The target is a DUF4286 domain-containing protein from the Bacteroidota/Chlorobiota group. Its binding site is a helical surface where aromatic and aliphatic side chains lie among charged ones, and the binder is a nanobody of 117 residues.

Target sequence: MIIYQVEVTVPQDLVEQWLDYMTSHHIDDVVNTGLFVSSELVRVVDPSWDEHVVFRVRYSCESHDKLSRYRSEFAPALMADHTRIFGDRVSAVRTVTEKVWSTHR

Starting nanobody: EVQLVESGGGLVQTGGSLRLSCTASGSVSLRGLSGWYRQVPGTQYELVAGIFFGGGTIYEDSVKGRFTISRDNAKNTLYLQMNSLKPEDTGMYYCAGPGGDGAGLSWGQGTQVTVSS

All structures here are computed, and the effect of each mutation is inferred from those predictions rather than measured. Residues are numbered sequentially along each chain, not by an antibody convention.

The starting interface centers on the nanobody's second complementarity-determining region, CDR2, which reaches from target Tyr21, His25 and Asp29 across to Phe74 and Asp81. CDR1, CDR3 and framework Leu47 add contacts around it. Each candidate is made from the best design so far, called the parent, and compared with it.

The first candidate is Leu33Gln, in CDR1. The leucine rests against target Asp29, Asn32 and Thr33, and its backbone hydrogen-bonds to Asp29. With this mutation, predicted binding goes down sharply. No reliable complex emerges, but a plausible explanation is that a polar amide cannot replace leucine's nonpolar packing.

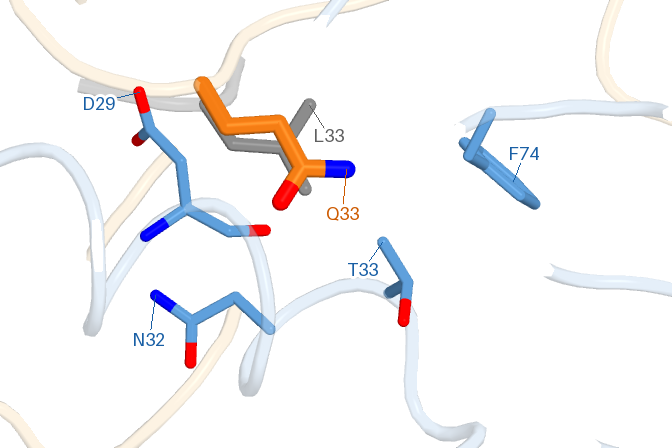
Leu33Gln near target Asp29, Asn32, Thr33 and Phe74, with the old side chain gray, the new one orange and target residues blue. Only one of the repeated predictions is pictured each time, with dashes for its possible hydrogen bonds; the description keeps to bonds found in a majority of the models.

Phe53Lys replaces a CDR2 residue whose ring lies against target Tyr21 and His25 and whose backbone bonds to Asp29. Predicted affinity shows a steep decline from the parent. The nanobody cannot be placed with confidence, which suggests that a flexible, charged chain is a poor substitute for the ring, even with an aspartate nearby.

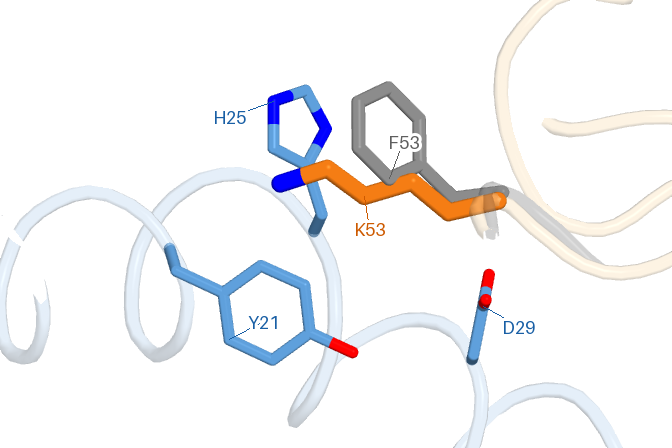
Phe53Lys laid onto the parent's pose, beside target Tyr21, His25 and Asp29.

Gly56Ser adds a side chain to a CDR2 residue that meets target Asp81 through a backbone hydrogen bond. With serine installed, the nanobody is expected to be a superior binder. Ser56 keeps that bond, packs against target Ala77, and hydrogen-bonds to Asp81 and the Ala77 backbone. Its small hydroxyl probably helps fasten the loop to the helix. This candidate becomes the parent.

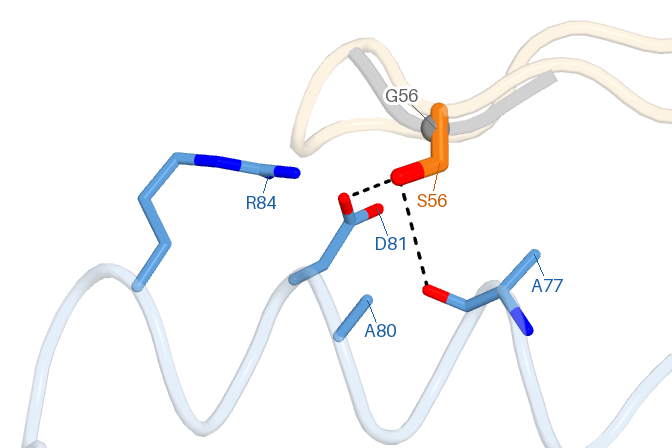
Gly56Ser with target Ala77, Ala80, Asp81 and Arg84.

Gly55Lys alters the neighboring glycine, which only grazes target Asp81. In the model, this mutation strongly disfavors binding. There is no dependable pose to inspect. Glycine adopts backbone angles that are costly for other residues, so it may be needed for the shape of the CDR2 turn.

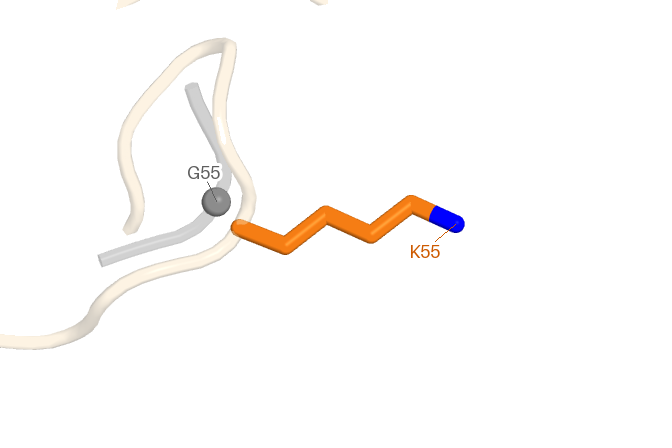
Gly55Lys laid onto the parent's pose, with no target residue near enough to draw.

Phe53Tyr+Asp101Gly changes both the ring that meets target Tyr21 and His25 and a CDR3 aspartate with no lasting target contact. The candidate is predicted to preserve affinity. Tyr53 retains the old contacts and adds a hydrogen bond to His25, while Gly101 remains unengaged. The new bond may only repay the cost of taking the hydroxyl out of water. Neither mutation is kept.

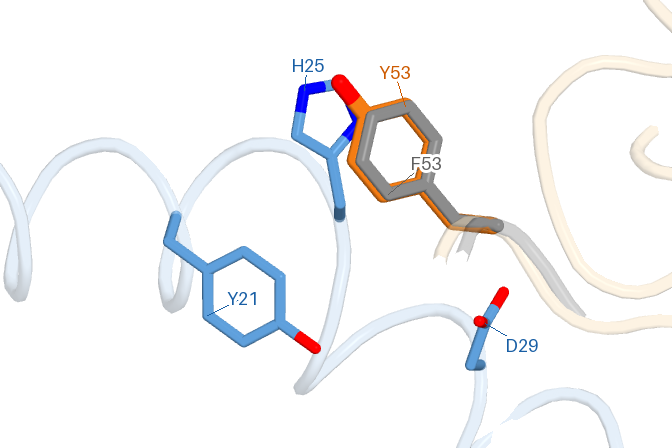
Phe53Tyr with target Tyr21, His25 and Asp29.

Phe52Tyr adds a hydroxyl to the adjacent CDR2 ring, which sits among target Asp29, Phe74, Ala77 and Leu78. It is a large loss for predicted binding. The complex is too uncertain to show new contacts, but these mostly nonpolar surroundings may offer the hydroxyl neither room nor a well-placed partner.

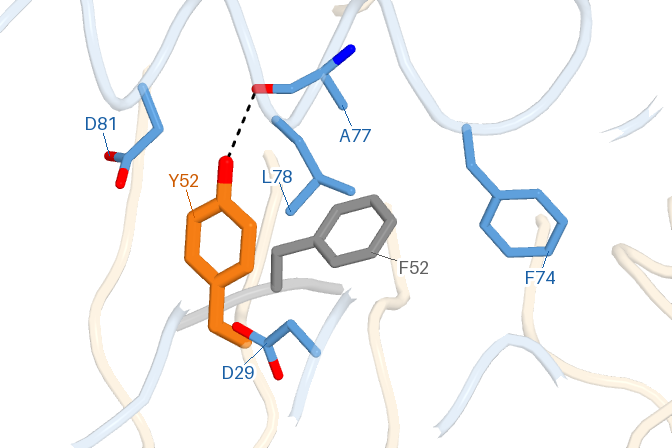
Phe52Tyr among target Asp29, Phe74, Ala77, Leu78 and Asp81.

Gly54Ala puts a methyl group on a CDR2 residue whose backbone bonds to target Asp81. When this mutation is made, computed binding goes up. Ala54 keeps the bond and nestles against target Asp81, Arg84 and Ile85. Nanobody Phe52 now touches Asp81, and Phe53 gains a backbone bond to Asp81 and packing with Ile85, although Ser56 lets go of Ala77. The methyl seems to fill a gap and reseat the loop. Ala54 joins Ser56 in the parent.

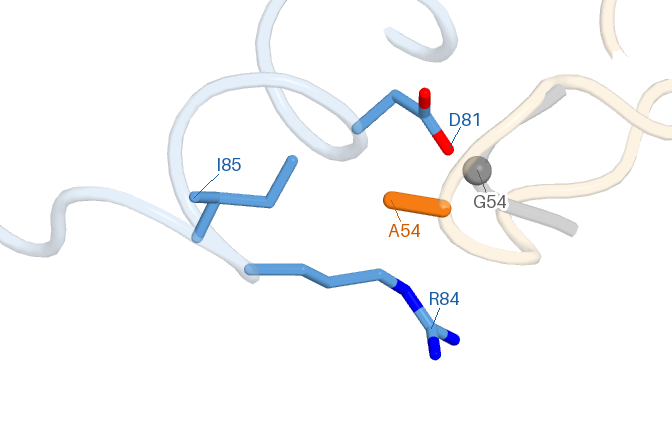
Gly54Ala with target Asp81, Arg84 and Ile85.

Asp101Gly now appears alone, removing the CDR3 carboxylate that has no steady partner on the target. Predicted affinity shows no real departure from the parent. Glycine finds no partner either, as befits a position outside the interface, and the aspartate stays.

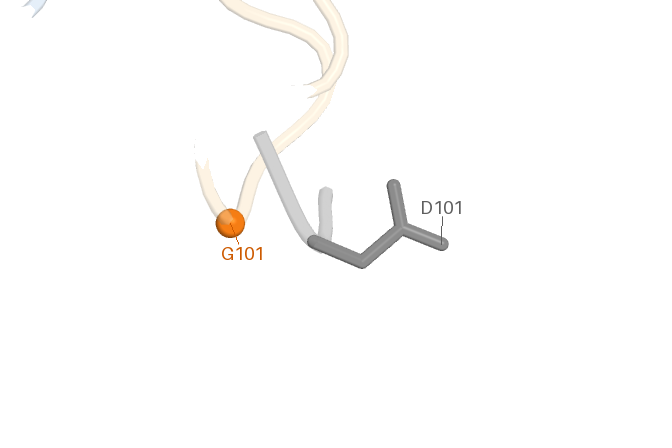
Asp101Gly, with no target residue close enough to show.

Ser56Tyr replaces a serine that, in the current parent, lies against target Asp81 and hydrogen-bonds to its side chain, its backbone and Arg84. With tyrosine installed, the nanobody is expected to be a far inferior binder. The ring contacts target Ala77, Ala80 and Asp81, but the serine's hydrogen bonds vanish, as does the backbone bond from nanobody Phe53 to Asp81. The packing and a new backbone bond from Ala54 to target Arg84 apparently cannot compensate.

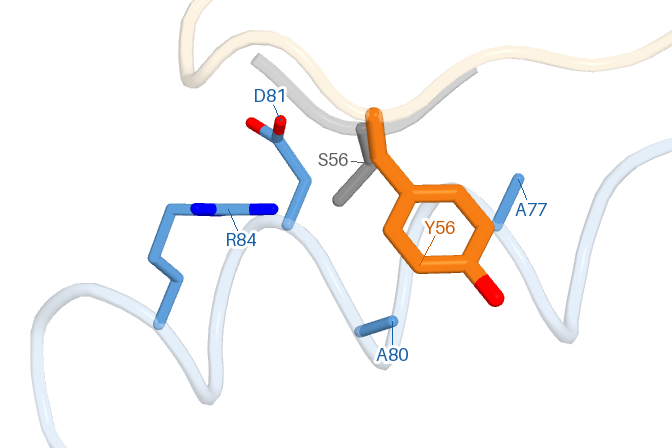
Ser56Tyr with target Ala77, Ala80, Asp81 and Arg84.

Ser56Thr adds a methyl to the same serine, the partner of target Asp81 and Arg84. Its modelled influence on binding is about neutral. Threonine keeps the bonds to Asp81 but not to Arg84, which now bonds to the backbone of nanobody Ala54. Both Thr56 and Ile58 touch target Ala77. A hydroxyl close to the backbone seems to be what matters. The parent is unchanged.

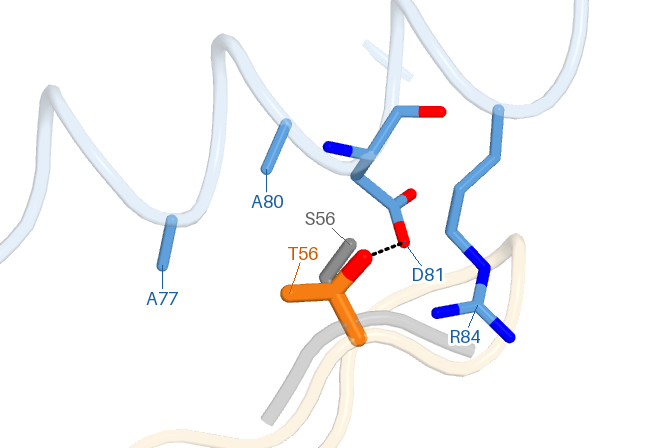
Ser56Thr beside target Ala77, Ala80, Asp81 and Arg84.

Leu30Phe+Ile58Val enlarges a CDR1 residue with no persistent target contact and shortens a CDR2 residue that leans on target Phe74. This candidate is predicted to enhance affinity. Phe30 still has no steady contact, Val58 still meets Phe74, and nanobody Ser56 regains its packing with target Ala77. The loop may settle more comfortably, but the contacts explain little, and neither mutation can be credited alone. Both pass into the parent.

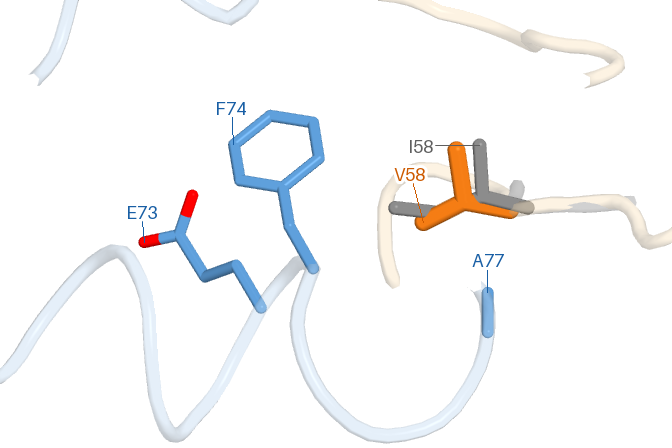
Ile58Val with target Glu73, Phe74 and Ala77.

Ser56Gly removes the side chain that now touches target Ala77 and Asp81 and bonds to Asp81 and Arg84. The reversion is a heavy loss for computed binding. Gly56 retains only its backbone bond to Asp81, and nanobody Ala54 loses contact with Arg84. This supports the idea that the hydroxyl anchors the loop.

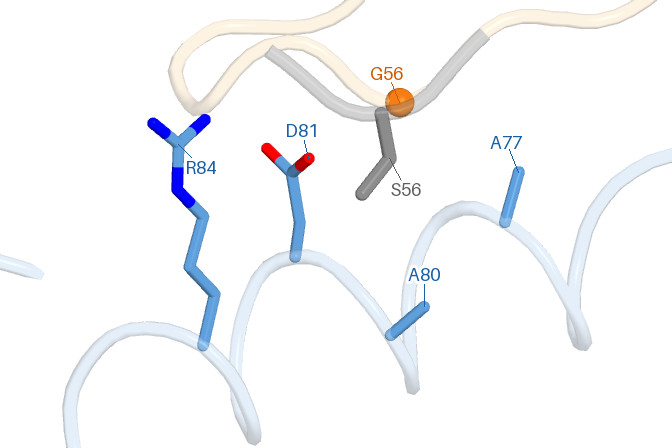
Ser56Gly near target Ala77, Ala80, Asp81 and Arg84.

Phe52Leu+Leu105Tyr changes the ring now lying against target Asp29, Ala77, Leu78 and Asp81, along with a CDR3 leucine that touches target Asn32. With this pair, predicted binding falls steeply. Leu52 no longer reaches Asp29, while Tyr105 still meets Asn32. Nanobody Phe53 loses its backbone bond to Asp29, and Leu33 and Ser56 part from Asn32 and Ala77 respectively, though the Ala54 and Gly55 backbones gain bonds to target Arg84. The nanobody may have tilted, and either mutation could be responsible.

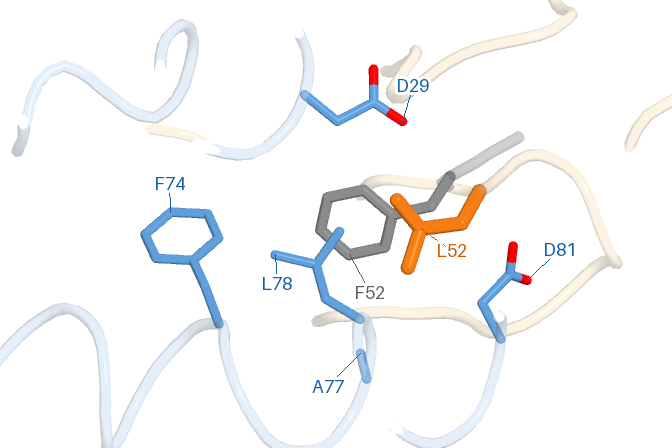
Phe52Leu among target Asp29, Phe74, Ala77, Leu78 and Asp81.

Arg31Ser+Phe53Tyr alters a CDR1 arginine that merely brushes target His25 and the ring that contacts target Tyr21, His25 and Ile85. Computed affinity is roughly level with the parent's. Ser31 remains peripheral, and Tyr53 reproduces phenylalanine's packing and backbone bonds. Either ring appears to serve, and the parent is retained.

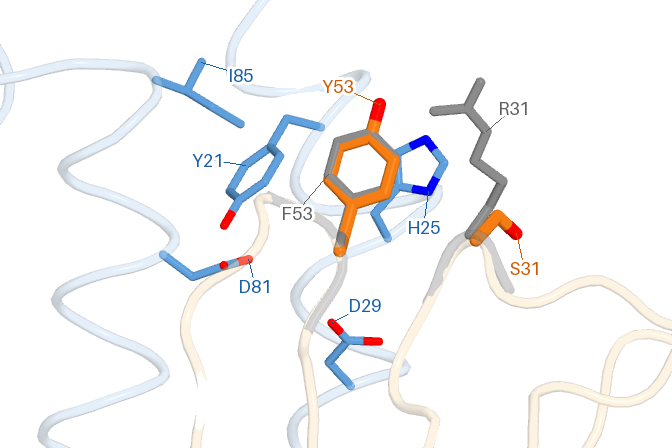
Arg31Ser+Phe53Tyr with target Tyr21, His25, Asp29, Asp81 and Ile85.

Leu105Ala trims the CDR3 side chain that rests on target Asn32. With alanine in place, the nanobody is predicted to be an inferior binder. Ala105 makes no sustained contact, presumably because it is too short, so even this outlying patch of packing seems to contribute.

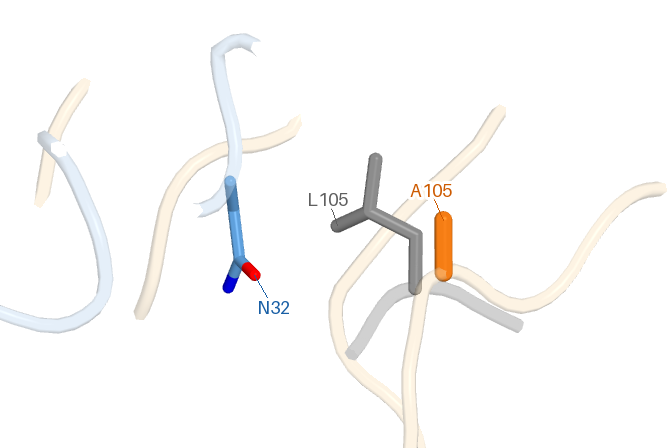
Leu105Ala beside target Asn32.

Leu33Lys introduces a positive charge where the CDR1 leucine contacts target Asp29 and Asn32 and bonds to Asp29 through its backbone. The mutation strongly disfavors modelled binding. Lysine keeps the same contacts, so they do not explain the drop. Taken with the glutamine result, it suggests that partly burying a polar group here is costly.

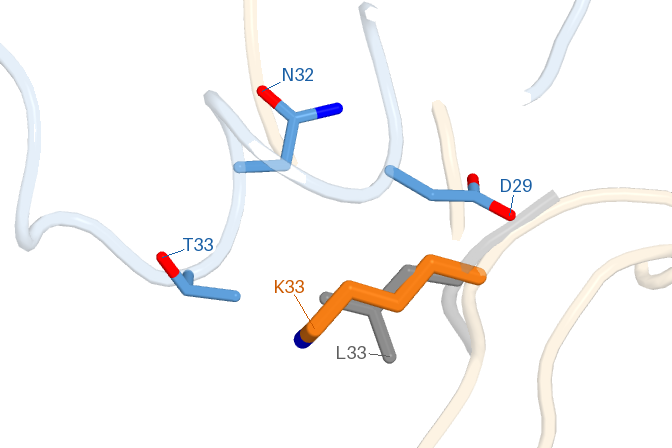
Leu33Lys with target Asp29, Asn32 and Thr33.

Phe53His+Ser56Leu replaces both the ring against target Tyr21, His25 and Ile85 and the serine bonded to target Asp81 and Arg84. The candidate is predicted to lower affinity greatly, and no trustworthy pose is found. Leucine lacks the hydroxyl favored at position 56, and histidine is smaller and more polar than phenylalanine, but their effects cannot be separated.

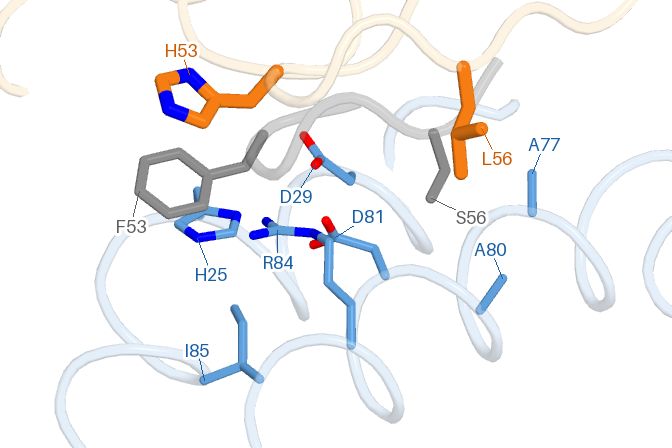
Phe53His+Ser56Leu with target His25, Asp29, Ala77, Ala80, Asp81, Arg84 and Ile85.

The best design is therefore Leu30Phe+Gly54Ala+Gly56Ser+Ile58Val. Its interface is modelled with confidence, and its predicted binding is far better than that of the starting nanobody.

Final sequence: EVQLVESGGGLVQTGGSLRLSCTASGSVSFRGLSGWYRQVPGTQYELVAGIFFAGSTVYEDSVKGRFTISRDNAKNTLYLQMNSLKPEDTGMYYCAGPGGDGAGLSWGQGTQVTVSS

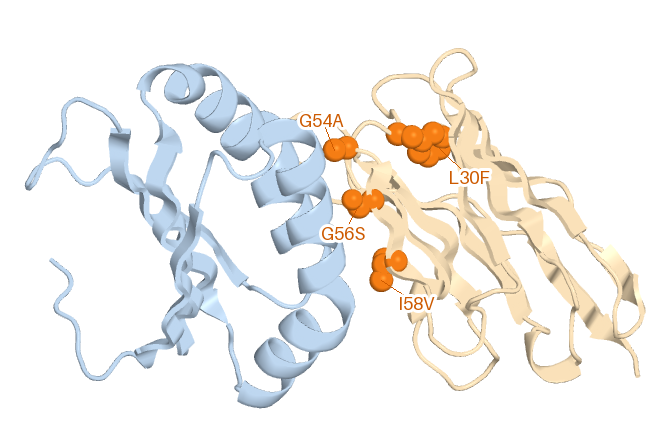
The final complex, with the target pale blue, the nanobody pale orange and side chains that differ from the start as orange spheres.

Against this target, the predictions favor a CDR2 loop that combines aromatic packing with a compact turn around target Asp81. Nanobody position 52 does best with phenylalanine, set between target Asp29 and Leu78, while position 53 accepts phenylalanine or tyrosine against target Tyr21, His25 and Ile85. The preferred turn has alanine at 54, glycine at 55, and serine or threonine at 56, so that its backbone and a short hydroxyl side chain can both bond to Asp81. Around this core, the favored side chains are aliphatic: Leu33 against target Asp29 and Asn32, Leu105 against Asn32, and Val58 against Phe74, although the valine was tested only together with Phe30.

The changes to avoid are glutamine at nanobody position 33, lysine at 33, 53 or 55, an added hydroxyl at 52, glycine or a bulky ring at 56, and truncation at 105. Although aspartates are central to the site, the best modelled designs engage them through backbone groups, a small hydroxyl and close packing, and none of the added positive charges helps.